Nanobody mutations against a Snodgrassella phage tail assembly protein

The target is a phage tail assembly protein from Snodgrassella, or possibly one domain of it: MRSILVELKHGFSIGDQTYKTLTLRQPRVADLIQAEQDISSKGGDIAFRAALIAICIERVADWDGVVTTKMISDLALTDYSILLEAFTGLDEEETQETKKDETC

The starting nanobody, numbered sequentially along its chain like the target, is: EVQLVESGGGQVETGGSLRLSCQASGSGFSDYMIAWFRQRPGKEREFVATISAGGGVTTYGSSVKGRFTISRDNAKSTVYLQMNSLKPEDTAVYYCYAKDDDDESWGQGTQVTVSS

All structures and effects on binding here come from a prediction model, not from laboratory tests.

Is a design with alanine 35 to leucine and tyrosine 97 to methionine predicted to bind more strongly than the starting nanobody? No, it appears to bind far more weakly. Originally, Ala35 in the CDR1 loop grazes the target's Leu5, and Tyr97 in CDR3 grazes the target's Arg59. The mutant has no reliable modelled position on the target, and those faint contacts do not explain so large a drop.

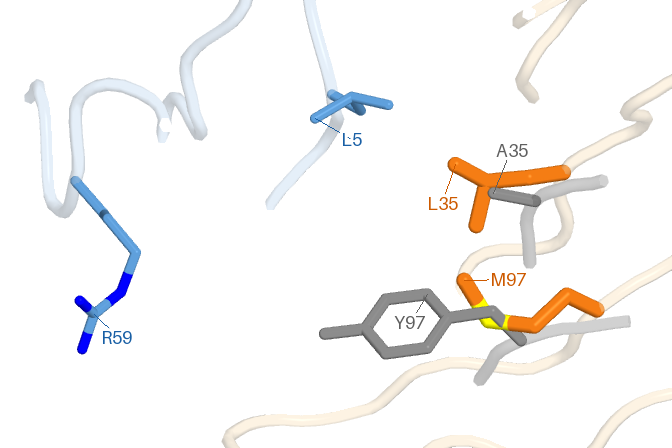
Alanine 35 to leucine and tyrosine 97 to methionine, with old side chains in gray, new ones in orange and the target's Leu5 and Arg59 in blue. The close-ups each come from a single predicted structure, whose polar contacts are dashed; the text counts only contacts that most of the models share.

If the current lead, still the starting nanobody, acquires threonine 50 to isoleucine and aspartate 101 to tyrosine, which way is binding expected to move? Sharply downward. Thr50 in CDR2 rests against the target's Ile4 and Leu5, while Asp101 in CDR3 touches the target's Met1 and hydrogen bonds to its backbone. Both replacements are larger and might crowd these sites, but no dependable complex emerges to show it.

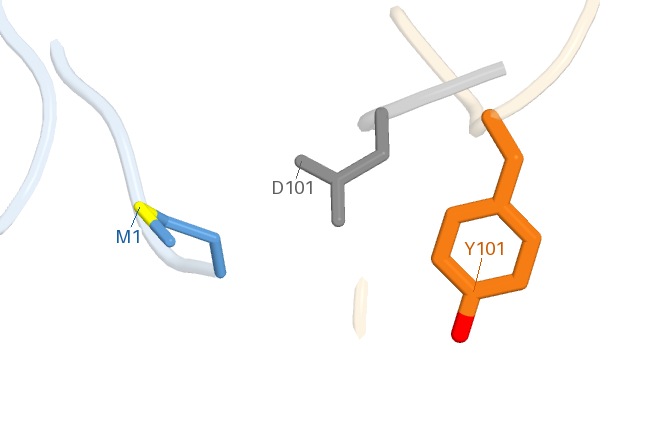
Aspartate 101 to tyrosine near the target's Met1, with the variant overlaid on the earlier design's pose.

Are isoleucine 51 to valine and glycine 56 to threonine harmful or helpful to the modelled complex? Helpful, and this design becomes the current lead. Both lie in CDR2, where position 51 only brushes the target's Ile4 before and after. Thr56 keeps glycine's backbone hydrogen bond to the target's Glu93 and adds side-chain hydrogen bonding and packing there. A hydroxyl suits an acidic partner, a plausible source of the gain, though neither mutation is tried alone.

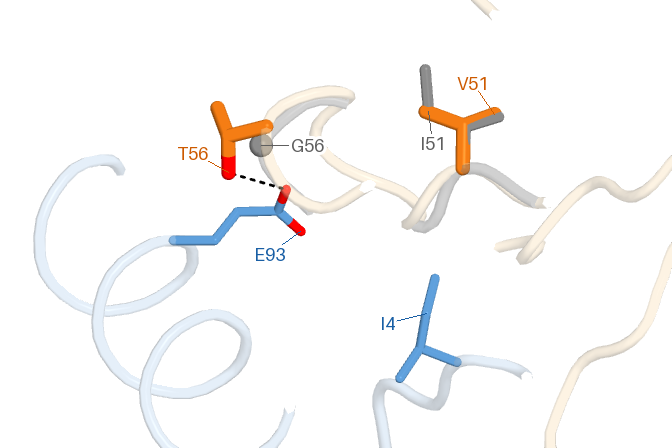
Glycine 56 to threonine and isoleucine 51 to valine, with the target's Ile4 and Glu93.

Is predicted binding stronger with threonine 50 to serine and serine 52 to tryptophan? No, it looks much weaker. Ser50 still touches the target's Ile4 but exchanges packing on Leu5 for a hydrogen bond to its backbone. In CDR2, Trp52 gives up serine's hydrogen bond to the target's Glu93 and lies against Arg2, Ile4, Gln26 and Leu90. The binder's backbone at positions 54 to 56 also releases Glu93, suggesting that the bulky ring displaces the loop.

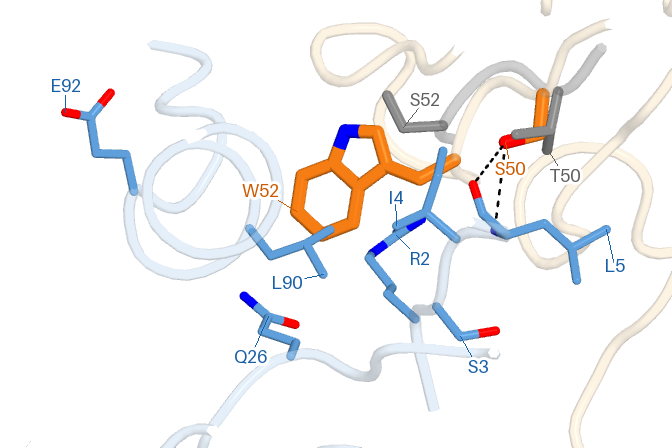
Serine 52 to tryptophan and threonine 50 to serine, with target residues including Arg2, Ile4, Leu5, Gln26 and Leu90.

Suppose the current lead takes on methionine 33 to isoleucine and lysine 99 to asparagine: where would predicted binding go? Far down. Met33 in CDR1 lies along the target's strand at Ser3, Ile4 and Leu5. Lys99 in CDR3 leans on the target's Thr23 and forms a salt bridge with Glu58. The mutant cannot be placed reliably; isoleucine may lack methionine's flexible reach, and neutral asparagine cannot make a salt bridge.

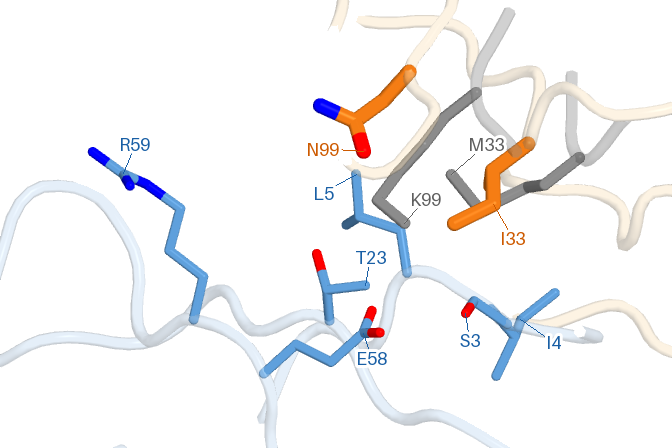
Methionine 33 to isoleucine and lysine 99 to asparagine, with target residues including Ser3, Ile4, Leu5, Thr23 and Glu58.

Do serine 52 to alanine and lysine 99 to glutamate harm or help the predicted complex? They harm it severely. The model finds no convincing arrangement. Alanine lacks the hydroxyl that bonds to the target's Glu93, and glutamate would face the target's Glu58 with a like charge, so either could be responsible.

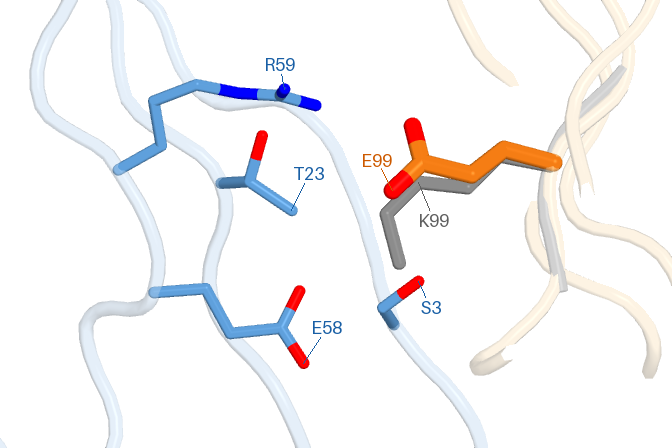
Lysine 99 to glutamate near the target's Ser3, Thr23, Glu58 and Arg59, with the variant overlaid on the earlier design's pose.

Should glycine 54 to tyrosine with valine 57 to alanine bind more strongly, according to the model? No, far more weakly. In CDR2, Tyr54 keeps the backbone bond to the target's Glu93 and adds packing on Glu93, Gln96 and Glu97. Ala57 still touches the target's Gly89 and Leu90 but no longer reaches Ile4. The binder's Asp31 gains a salt bridge to the target's Arg2, while its Lys99 loses the one to Glu58. The new contacts apparently do not repay the losses.

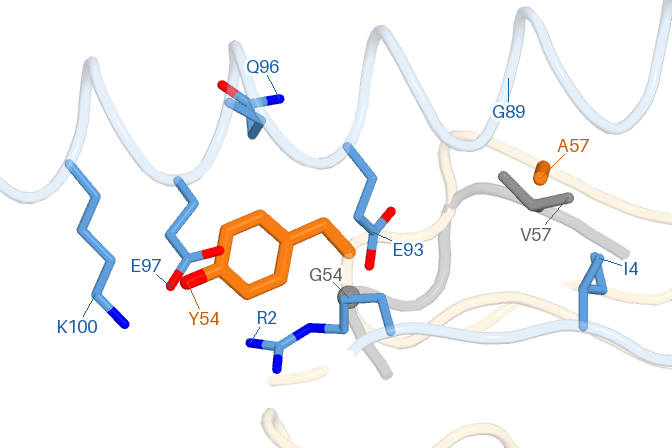
Glycine 54 to tyrosine and valine 57 to alanine, with target residues including Ile4, Gly89, Glu93, Gln96 and Glu97.

Were the current lead to gain valine 57 to alanine and aspartate 101 to proline, how would computed binding shift? Steeply downward. No trustworthy complex results. Alanine trims the side chain that spans the target's strand at Ile4 and helix at Gly89 and Leu90. Proline may stiffen CDR3 and upset the hydrogen bond to the target's Met1.

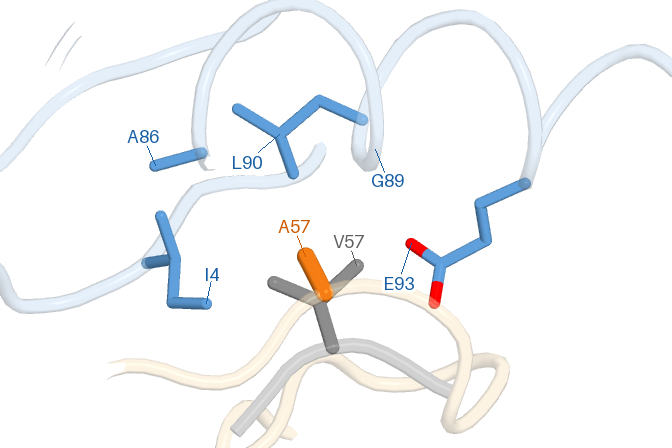
Valine 57 to alanine, with the target's Ile4, Ala86, Gly89, Leu90 and Glu93.

Is pairing isoleucine 34 to leucine with aspartate 100 to glutamate predicted to be harmful or helpful? Helpful, so both join Val51 and Thr56 in the current lead. Neither position 34 in CDR1 nor position 100 in CDR3 touches the target consistently, before or after, and the binder's Asp101 stops packing against the target's Met1. The contacts do not explain the gain, which might reflect how the loops are supported.

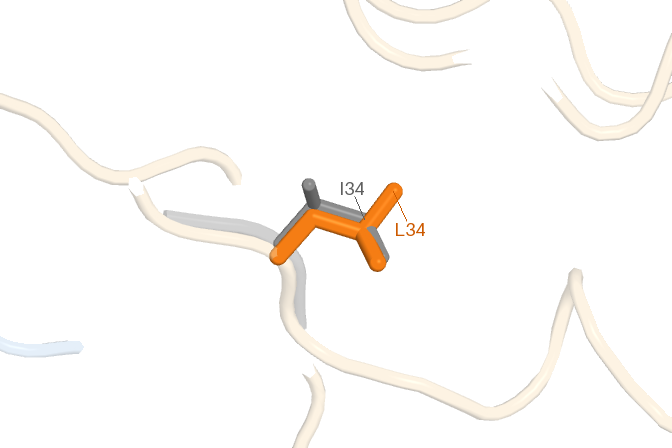
Isoleucine 34 to leucine, with no target residue near enough to be drawn.

Is the design with glycine 54 to glutamine and glycine 55 to serine predicted to bind more tightly? No, it appears much weaker. Both CDR2 positions keep their backbone bonds to the target's Glu93, and Gln54 also packs against it. The binder's Asp31, Ala53 and Thr56 gain polar contacts, but its Ser62 and Asp101 lose hydrogen bonds to the target's Glu7 and Met1. Replacing flexible glycines may shift how the whole nanobody sits.

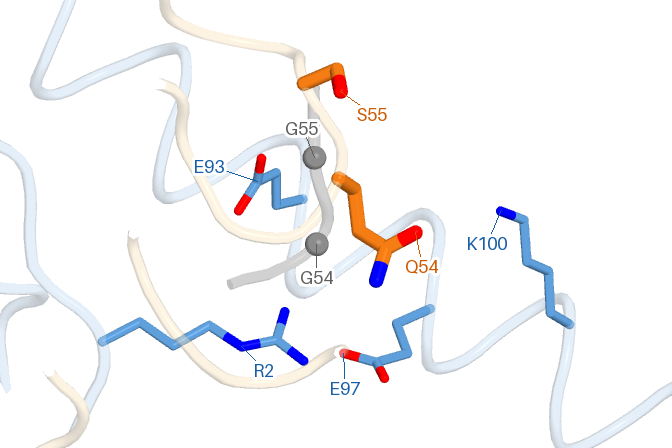
Glycine 54 to glutamine and glycine 55 to serine, with target residues including Arg2, Glu93 and Glu97.

If threonine 50 to valine and glycine 54 to serine enter the current lead, which direction does predicted binding take? Downward, by a wide margin. The complex is too uncertain to read. Valine has threonine's shape without its hydroxyl, so simply making the contact with the target's Ile4 and Leu5 oilier may not help. Serine could also disturb the turn that holds the target's Glu93.

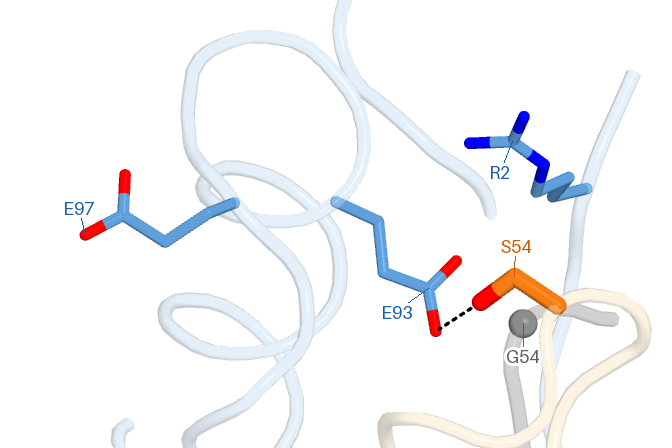
Glycine 54 to serine, with the target's Arg2, Glu93 and Glu97.

Are glycine 54 to glutamate and lysine 99 to arginine expected to hurt or help? They hurt greatly. Glu54 forms a salt bridge with the target's Arg2, but the backbone at binder positions 54 and 55 lets go of the target's Glu93. Arg99 keeps the bridge to the target's Glu58, yet loses Thr23 and approaches the like-charged Arg59. Conserving a charge may not suffice when its placement changes.

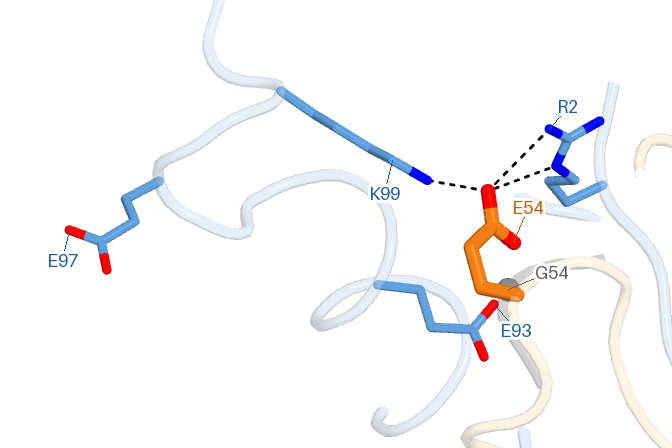
Glycine 54 to glutamate, with target residues including Arg2, Glu93 and Glu97.

Does the model predict stronger binding with threonine 56 to tryptophan and glutamate 104 to threonine? No, it predicts weaker binding. Trp56 keeps the backbone bond to the target's Glu93 and packs on Glu93 and Gln96, but lacks threonine's side-chain hydrogen bond. In CDR3, Thr104 drops the salt bridge that glutamate makes with the target's Arg59. Extra ring surface seems a poor trade for these polar contacts.

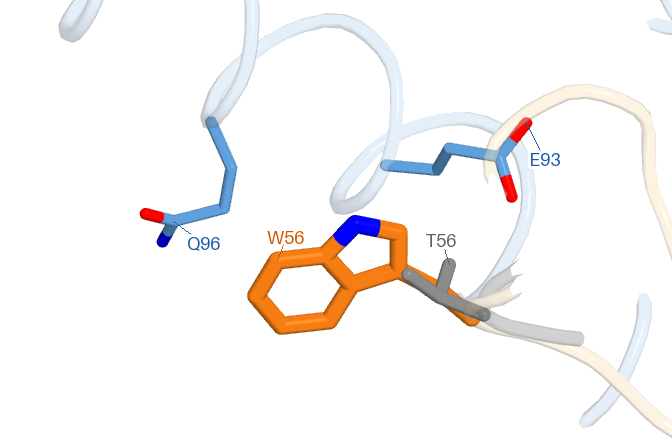
Threonine 56 to tryptophan, with the target's Glu93 and Gln96.

Imagine the current lead with serine 52 to threonine and glycine 55 to alanine: which way would modelled binding move? Downward. Thr52 retains the hydrogen bond to the target's Glu93 and adds packing on Ile4, and Ala55 retains the backbone bond to Glu93. With these contacts intact, the decline has no clear explanation, though added methyl groups might strain the turn.

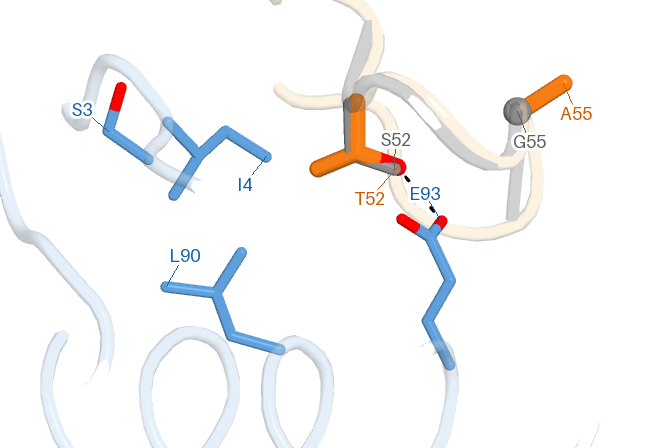
Serine 52 to threonine and glycine 55 to alanine, with the target's Ser3, Ile4, Leu90 and Glu93.

Are glycine 54 to asparagine and threonine 56 to tyrosine good or bad for the computed complex? Very bad. Asn54 now touches the target's Arg2 and bonds to the backbone of Gly89, Leu90 and Glu92, while Tyr56 rests on Glu92. Binder positions 52, 54, 55 and 56 all lose their hydrogen bonds to the target's Glu93, and the new arrangement seems an inadequate substitute.

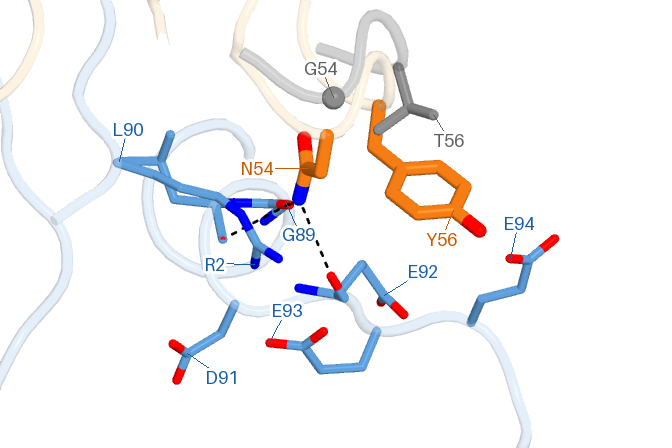
Glycine 54 to asparagine and threonine 56 to tyrosine, with target residues including Arg2, Gly89, Leu90, Glu92 and Glu93.

Is a design carrying serine 52 to arginine and glycine 54 to lysine predicted to bind more strongly? No, far more weakly. It has no dependable placement on the target. Positive charges might seem to suit the target's Glu93, but the current lead holds that residue with hydroxyls and backbone, and long side chains probably cannot reproduce this close fit.

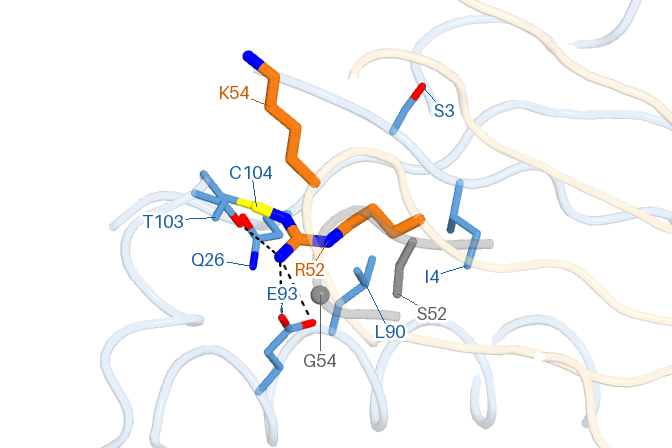
Serine 52 to arginine and glycine 54 to lysine, with target residues including Ile4, Gln26, Leu90 and Glu93.

Should the current lead acquire serine 52 to glycine and aspartate 101 to serine, where would binding be expected to head? Downward. Gly52 merely skims the target's Ser3, Ile4 and Glu93, without serine's hydrogen bond, and Ser101 loses the bond to the target's Met1. The binder's Val57 picks up backbone bonding and packing with Glu93, but its Ser62 releases the target's Glu7. The shortened side chains probably give up more than the loop recovers.

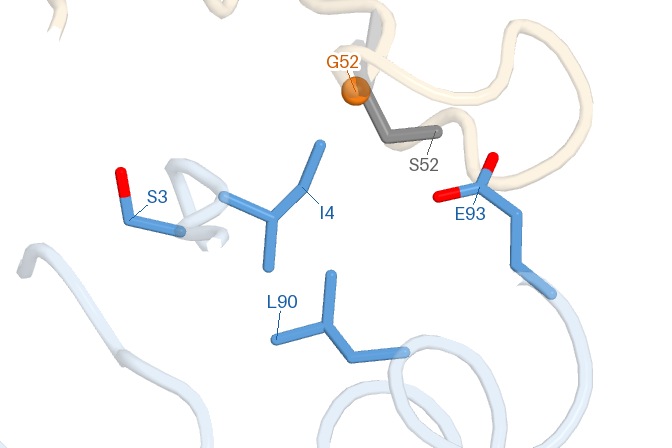
Serine 52 to glycine, with the target's Ser3, Ile4, Leu90 and Glu93.

Are serine 52 to proline and lysine 99 to histidine predicted to harm or help the complex? They harm it greatly. The model cannot settle on a binding arrangement. Proline has no hydroxyl for the target's Glu93 and restricts the backbone, while histidine, shorter than lysine and mostly neutral, is unlikely to keep the salt bridge to the target's Glu58.

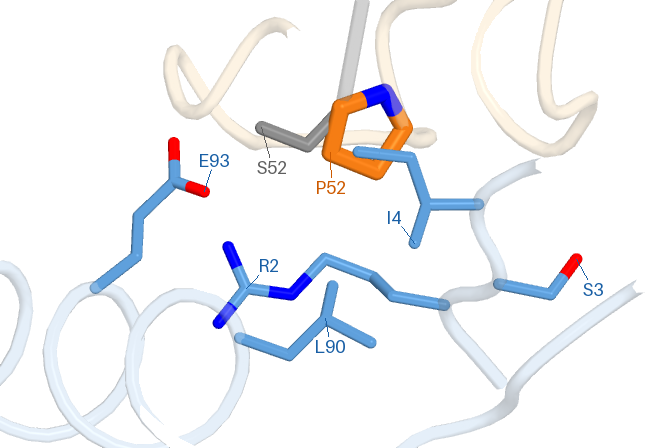
Serine 52 to proline, with the target's Arg2, Ser3, Ile4, Leu90 and Glu93.

The best design overall carries isoleucine 34 to leucine, isoleucine 51 to valine, glycine 56 to threonine and aspartate 100 to glutamate. Its interface is modelled with confidence, and it is predicted to bind far better than the starting nanobody: EVQLVESGGGQVETGGSLRLSCQASGSGFSDYMLAWFRQRPGKEREFVATVSAGGTVTTYGSSVKGRFTISRDNAKSTVYLQMNSLKPEDTAVYYCYAKEDDDESWGQGTQVTVSS

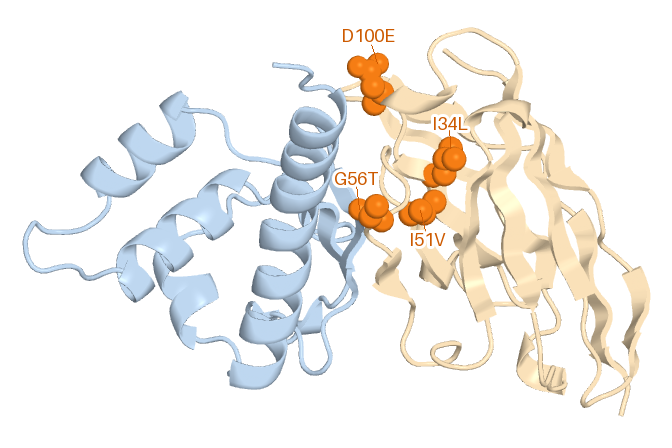
The whole final complex, with the target in pale blue, the binder in pale orange and side chains that differ from the start as orange spheres.

What does this target want from a binder? The predictions favor covering its Ile4 and Leu5 with mostly nonpolar side chains, supplied by the binder's Met33, Phe37, Phe47, Thr50, Val57 and Tyr97, while Thr59 bonds to the Leu5 backbone. They also favor a compact CDR2 around the target's Glu93, with small hydroxyl side chains at 52 and 56 and glycines at 54 and 55. Around this core, the binder's Lys99 pairs with the target's Glu58 and Glu104 with Arg59, while Ser62 and Asp101 hydrogen bond to the target's Glu7 and Met1.

The predictions disfavor bulky or charged residues in the CDR2 turn and shrinking the binder's Val57. Every design that replaces Thr50, Ser52, Gly54 or Lys99 fares worse, although mutations always come in pairs, so individual blame remains an inference. What the model favors is modest change that preserves the hold on Glu93, since added contacts often accompany weaker predicted binding.